# Design review of a minibinder against a Thermaerobacter anti-anti-sigma factor

An isoleucine on one of the target's helices stood out at this site, cradled by the opening turns of the binder's first helix. The target was the anti-anti-sigma regulatory factor (antagonist of anti-sigma factor) from Thermaerobacter, and the binder was a 69-residue minibinder.

Target sequence: MDDVLQLPAGSGHRLLLNGDLDFERAERIAAALQRYAGGPVVLDLSRCQFIDSTGIGVLVDALRSYAARGIEVTAVRVRPAVFEVLEIVGAVDVFGRGLFEIVLDEGEDA

Starting binder: SRSQLRVLTTLAEQIQAEVDLNPGVSARSRELLRQIKAKIAQAQASRDPGELERLIREIAADFFEIYAQ

The predicted pose of the binder on its target:
Amino acid sequence: MDDVLQLPAGSGHRLLLNGDLDFERAERIAAALQRYAGGPVVLDLSRCQFIDSTGIGVLVDALRSYAARGIEVTAVRVRPAVFEVLEIVGAVDVFGRGLFEIVLDEGEDA
Amino acid sequence: SRSQLRVLTTLAEQIQAEVDLNPGVSARSRELLRQIKAKIAQAQASRDPGELERLIREIAADFFEIYAQ
Repeated sequence: MDDVLQLPAGSGHRLLLNGDLDFERAERIAAALQRYAGGPVVLDLSRCQFIDSTGIGVLVDALRSYAARGIEVTAVRVRPAVFEVLEIVGAVDVFGRGLFEIVLDEGEDA
Repeated sequence: SRSQLRVLTTLAEQIQAEVDLNPGVSARSRELLRQIKAKIAQAQASRDPGELERLIREIAADFFEIYAQ
């Protein structure tokens, strides 16, 4: 089962992470996020129930990489518990609160 | 708040475990982790809500500098 699902969304894509962003999945997810080279992207973490320190690093690196490559991130969809962790470590302030969409339901793969 | 401090403490433990397993971690990241731990200990002992909030913000900034490497 793929760790990241690439789904069409407007002129770009929604990259749906299929599980928690943690040390077990971090390397494969990081590689999949780095391979993306399309249009505007939604990073969808709605299936991610928790994030650890490795996962935070993967997310931060991806956001910085997309910015450096001129790939627009239109939203980062996160559940409340993950948003709280990202807020506590300062990622929400650095990347902008308006980038984050807090969601209660898991993302669909269609 | 004290719940935020618990989250930061857990993250510091996770990063320490990663540092212990990875000799390639930069000297700056190791210093930031040391500072994070010292500030967590200071925050755990604090009875001043203003000091607690300041320390939490400082710890968060140190964490983010580690991630921004």

That isoleucine, Ile88, lay against Gln4, Val7 and Leu8 of binder helix 1, which ran on toward the target's polar Asp52, Ser53 and Thr54. Binder helix 3 covered a largely hydrophobic surface and ended near target Arg64. All structures and binding changes here were computed, not observed in an experiment. Each mutant was made from the best design so far, the incumbent.

1. With methionine in place of binder Ala68, the predicted hold on the target was firmer than the starting design's. Alanine, at the end of helix 3, had offered only a backbone hydrogen bond to target Arg64. Methionine kept it and laid its side chain against the arginine, plausibly burying more surface. Binder Phe64 also traded target Val60 and Phe95 for Gly90. This mutant became the incumbent.

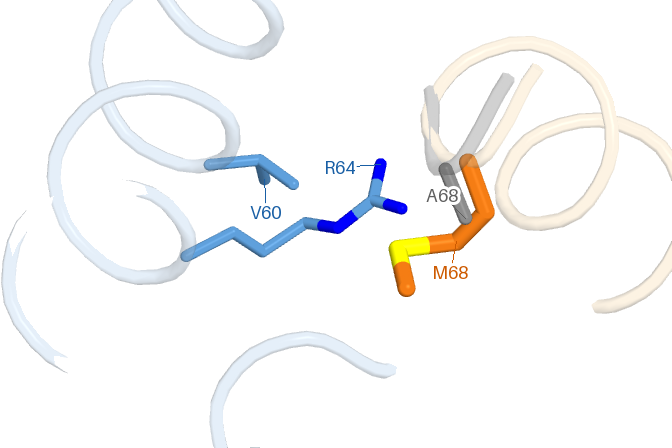
Methionine (orange) in place of binder Ala68 (gray), with target Val60 and Arg64 in blue. Dashes in these pictures mark polar contacts in a single prediction; the text goes by what most predictions agree on, which may be fewer bonds.

2. Judged against the incumbent, tyrosine in place of binder Phe64 conferred diminished predicted binding. Phenylalanine on helix 3 had touched target Gly90, Ala91 and Val94, whereas tyrosine retained only Val94, although binder Met68 now reached target Phe95. The added hydroxyl probably suited this nonpolar patch poorly, and Phe64 stayed.

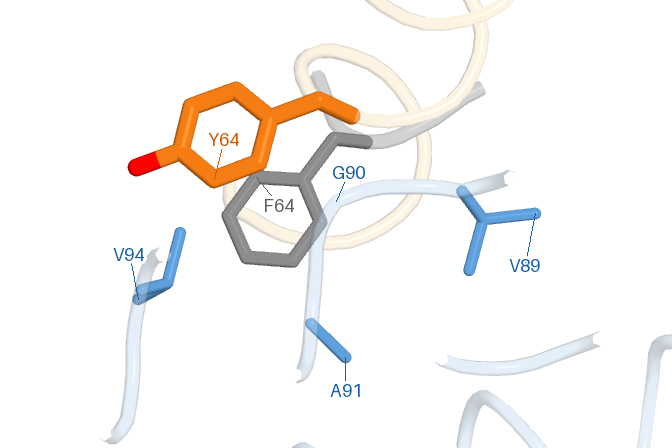
Tyrosine in place of binder Phe64, beside target Val89, Gly90, Ala91 and Val94.

3. According to the structural model, histidine in place of binder Ser3 increased binding. Serine, near the start of helix 1, had made no lasting contact, while histidine formed a hydrogen bond to target Glu84. Its greater reach likely brought a donor within range of the carboxylate. His3 was carried forward with Met68.

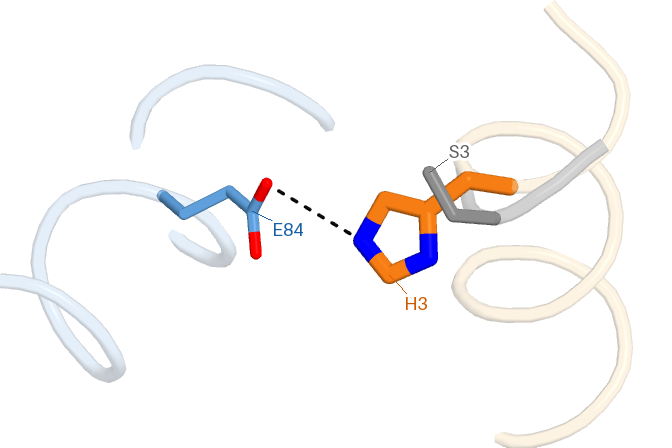
Histidine in place of binder Ser3, with target Glu84.

4. The mutant with tyrosine in place of binder Gln14 had a far looser predicted hold than the incumbent. Glutamine on helix 1 had rested against target Asp52 and hydrogen-bonded to the backbone of Ser53. The mutant could not be placed reliably, so its contacts offered no explanation, though a bulky ring may fit this polar spot badly. Gln14 was retained.

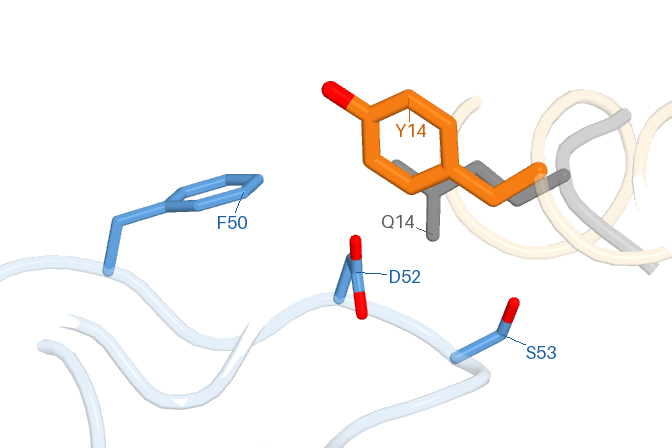
Tyrosine in place of binder Gln14, near target Phe50, Asp52 and Ser53.

5. Phenylalanine in place of binder Leu11 conferred greatly diminished predicted binding relative to the incumbent. Leucine, midway along helix 1, had met target Ser53 and Ile56. The ring kept these and added Asp52, Val85 and Val89, but the wider contact may have reflected crowding more than fit. The substitution was dropped.

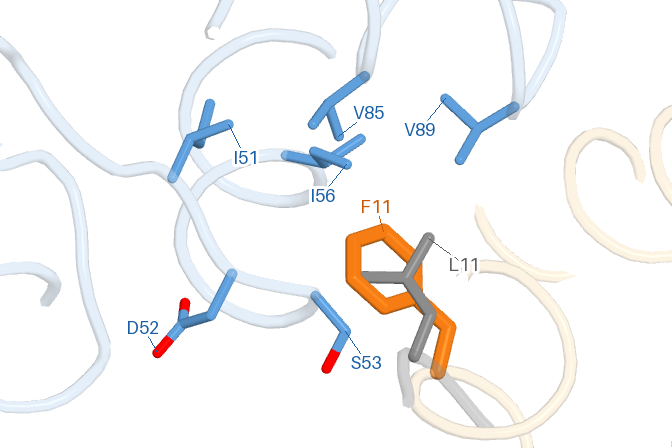
Phenylalanine in place of binder Leu11, among target Asp52, Ser53, Ile56, Val85 and Val89.

6. In the model, aspartate in place of binder His3 decreased binding. The hydrogen bond to target Glu84 disappeared and nothing stable replaced it. Like serine, aspartate was probably too short, and its charge may also have repelled the glutamate. The incumbent kept His3.

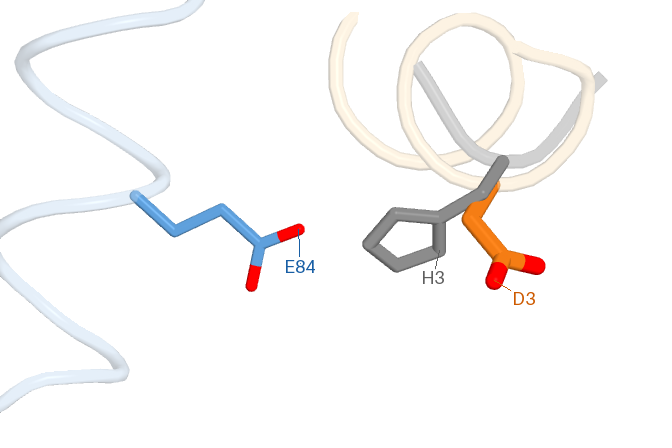
Aspartate in place of binder His3, with target Glu84.

7. With threonine in place of binder Met68, the computed hold was neither appreciably firmer nor looser than the incumbent's. Threonine preserved both the backbone hydrogen bond and the side-chain contact with target Arg64, although binder Tyr67 lost a hydrogen bond to the backbone of target Ser53. Lying against the arginine, which alanine had not done, seemed to matter more than residue identity. Met68 remained.

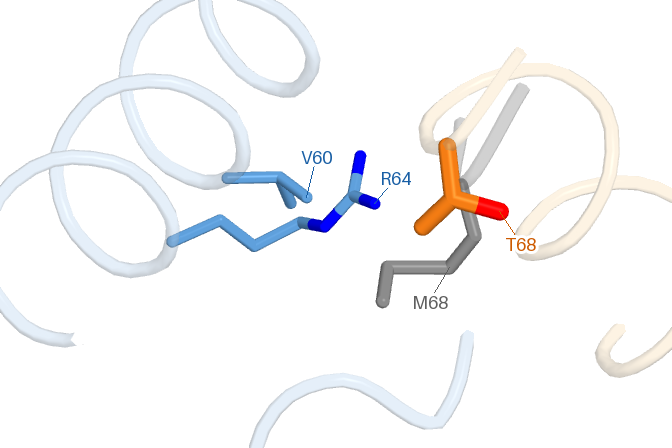
Threonine in place of binder Met68, near target Val60 and Arg64.

8. Against the incumbent, tryptophan in place of binder Gln4 conferred weaker predicted binding. Both residues leaned on target Ile88 from helix 1, so the contacts did not explain the loss. The large indole found no new partner, and Gln4 stayed.

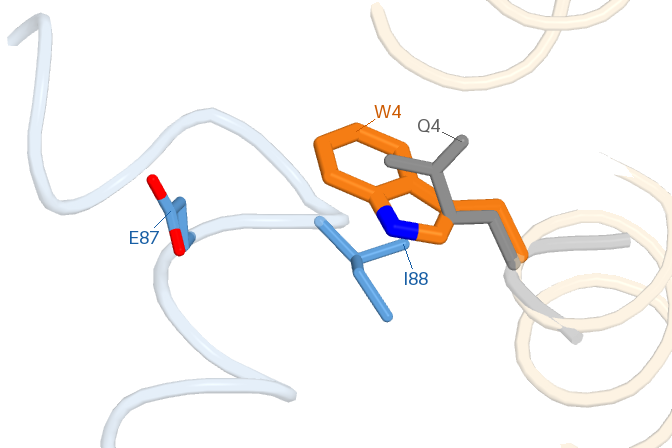
Tryptophan in place of binder Gln4, beside target Glu87 and Ile88.

9. The model indicated that serine in place of binder Val7 sharply decreased binding. Valine on helix 1 had sat against target Ile88, which serine only grazed. Exchanging a branched hydrocarbon for a small polar group probably left the isoleucine poorly covered. Val7 was kept.

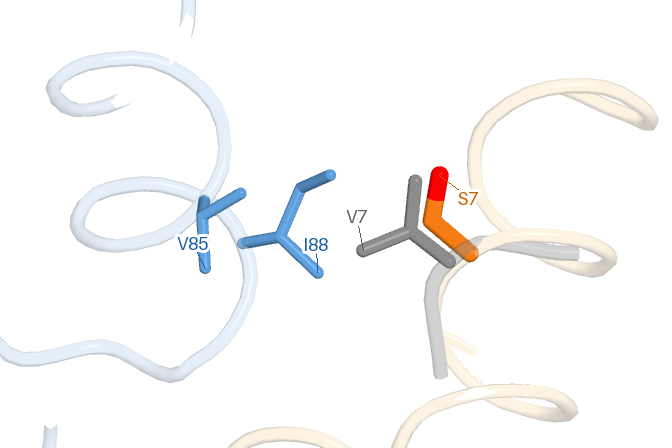
Serine in place of binder Val7, with target Val85 and Ile88.

10. With methionine in place of binder Phe64, the predicted hold was far firmer than the incumbent's. In this incumbent the ring touched only target Val94, whereas methionine lay across Val89, Gly90, Ala91 and Val94. Binder Leu11 and Phe63 also gained contact with target Val89, and binder Tyr67 with target Val60. A flexible, unbranched chain may have let both helices settle more closely. Met64 joined His3 and Met68 in the new incumbent.

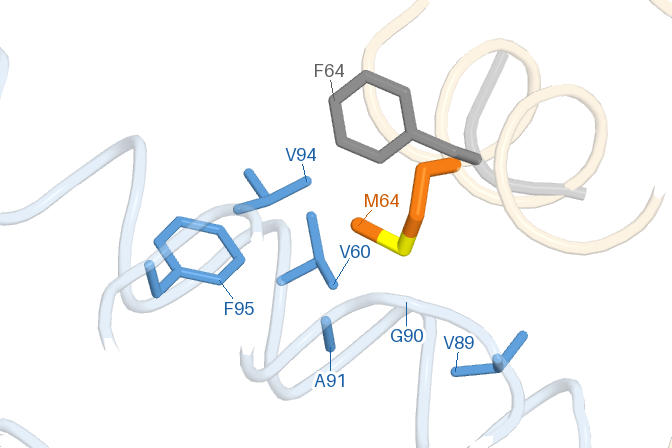
Methionine in place of binder Phe64, among target Val60, Val89, Gly90, Ala91, Val94 and Phe95.

11. Valine in place of binder Leu11 conferred essentially no change in predicted binding. The shorter side chain lost target Ile56 and merely brushed Ser53 and Val89. Binder Leu8 picked up contact with Val89 as binder Phe63 lost it, so neighbouring residues may have partly compensated. The incumbent stood.

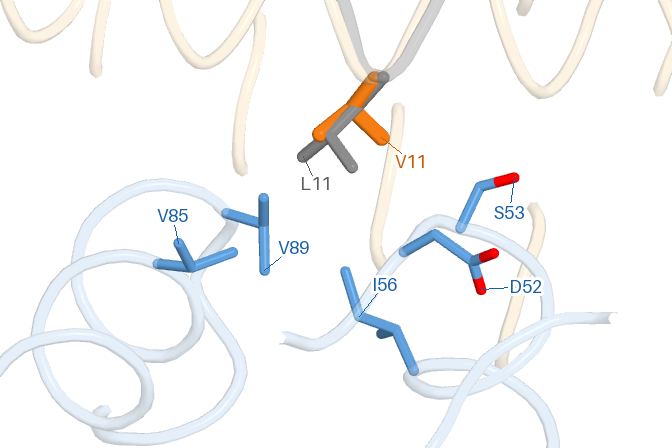
Valine in place of binder Leu11, near target Ser53, Ile56, Val85 and Val89.

12. According to the model, phenylalanine in place of binder Leu11, now alongside Met64, decreased binding. The ring kept target Ser53 and Ile56, added Asp52 and Val85, and lost Val89. Binder Gln14 gained a hydrogen bond to target Ser53 but left Asp52, and binder Glu18 lost its bond to the backbone of target Thr54. These shifts again suggested excess bulk, and leucine stayed.

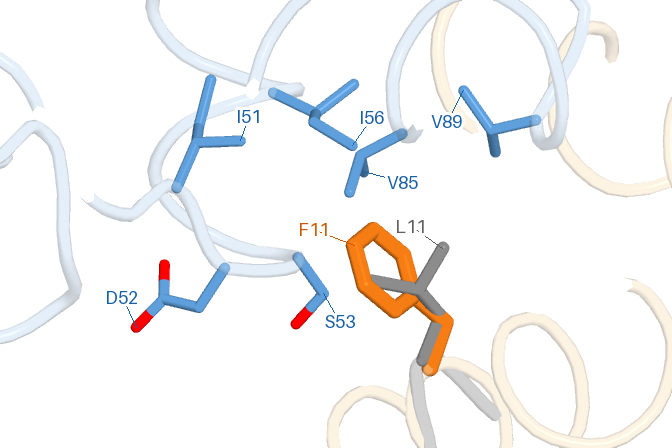
Phenylalanine in place of binder Leu11, with target Ile51, Asp52, Ser53, Ile56, Val85 and Val89.

13. The mutant with phenylalanine in place of binder Glu18 was predicted to hold about as firmly as the incumbent. Glutamate on helix 1 had hydrogen-bonded to target Ser53 and Thr54, while phenylalanine found no consistent partner. Those bonds may have contributed little on balance, as is common where water competes for polar groups. Glu18 was left in place.

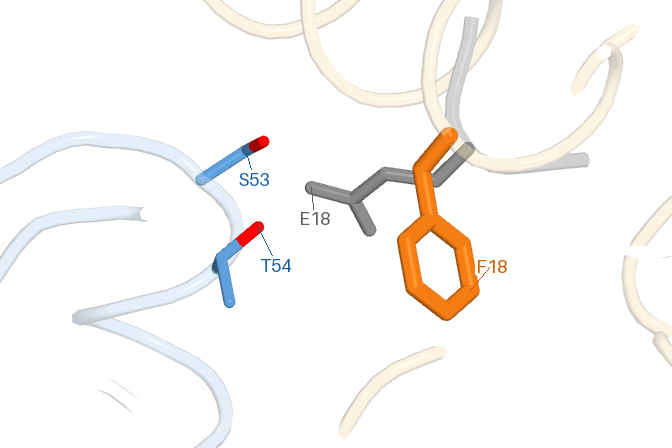
Phenylalanine in place of binder Glu18, beside target Ser53 and Thr54.

14. Judged against the incumbent, serine in place of binder Ala60 conferred no clear change in computed binding. This helix 3 position kept its contact with target Val89 and gained a hydrogen bond to the backbone of Ile88. The cost of stripping water from the hydroxyl may have cancelled that gain. The substitution was not adopted.

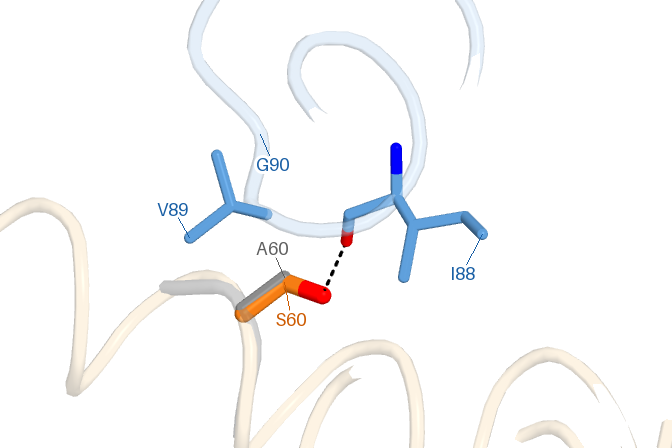
Serine in place of binder Ala60, near target Ile88, Val89 and Gly90.

15. As modelled, leucine in place of binder Met64 decreased binding. Leucine still met target Val89, Gly90 and Val94 but missed Ala91, and binder Leu11 parted from Val89. Hydrophobicity alone seemed insufficient, with branched leucine, like the aromatic rings, apparently following this surface less well than methionine. Met64 was retained.

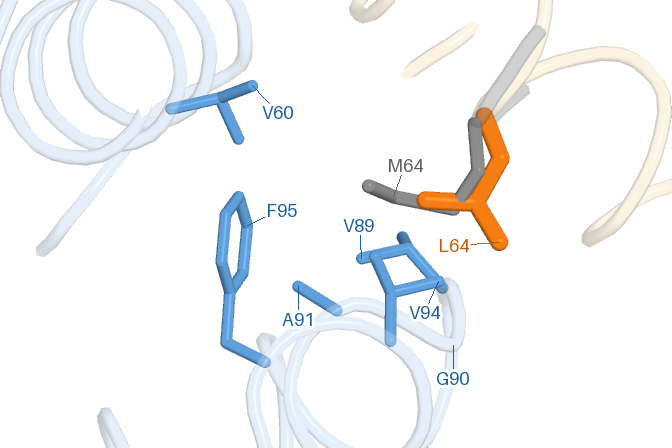
Leucine in place of binder Met64, among target Val89, Gly90, Ala91 and Val94.

16. With glutamate in place of binder Gln14, the predicted hold was much the same as the incumbent's. Contact with target Asp52 and the hydrogen bond to the Ser53 backbone both survived. Taken with the tyrosine mutant, this suggested that shape mattered more here than charge. Gln14 stayed.

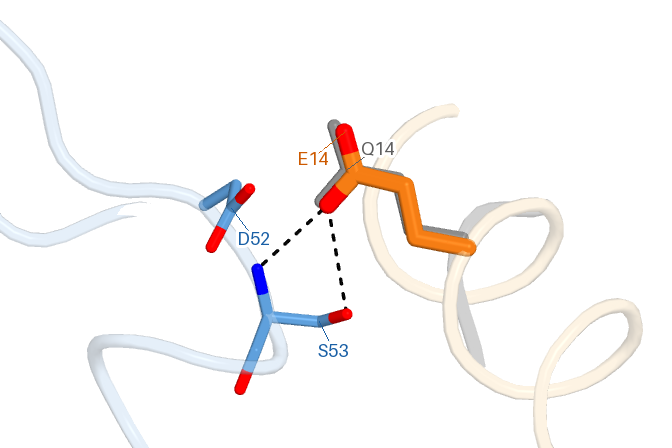
Glutamate in place of binder Gln14, with target Asp52 and Ser53.

17. Asparagine in place of binder Arg57 conferred no appreciable change in predicted binding. Neither side chain engaged the target steadily from this helix 3 position, which probably explained the indifference. The incumbent was unchanged.

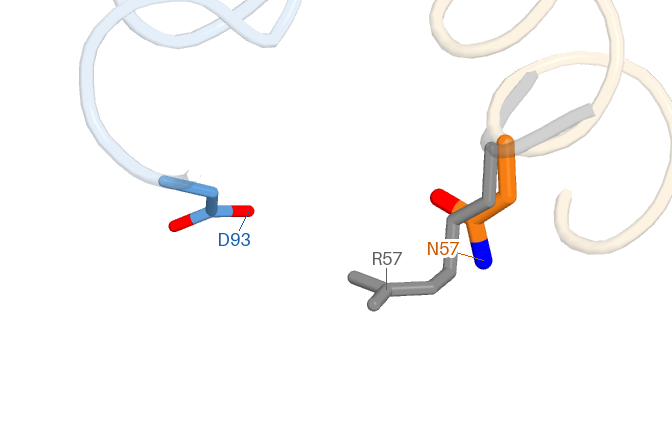
Asparagine in place of binder Arg57, with target Asp93.

The best design overall was mutant 10, carrying His3, Met64 and Met68. It was predicted to bind far better than the starting design, and its interface was modelled with confidence.

Final binder: SRHQLRVLTTLAEQIQAEVDLNPGVSARSRELLRQIKAKIAQAQASRDPGELERLIREIAADFMEIYMQ

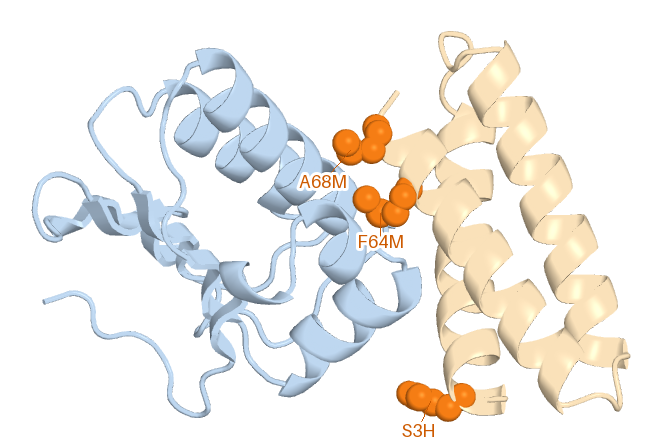
The whole final complex, with the target in pale blue, the binder in pale orange and the side chains that differ from the start as orange spheres.

The predictions favored close nonpolar coverage of the target from Ile88 to Val94, with valine at binder position 7 against Ile88 and flexible methionine at position 64 across Val89, Gly90, Ala91 and Val94. At the edges, they favored histidine at binder position 3, able to hydrogen-bond to target Glu84, and methionine or threonine at position 68, lying against target Arg64. Near target Ser53, the model preferred a modest aliphatic residue at binder position 11 and glutamine or glutamate at 14, while positions 18, 57 and 60 tolerated the substitutions tried. The binder choices to avoid, on these predictions, were the large aromatics tried at 4, 11, 14 and 64, leucine at 64, serine at 7, and aspartate at 3.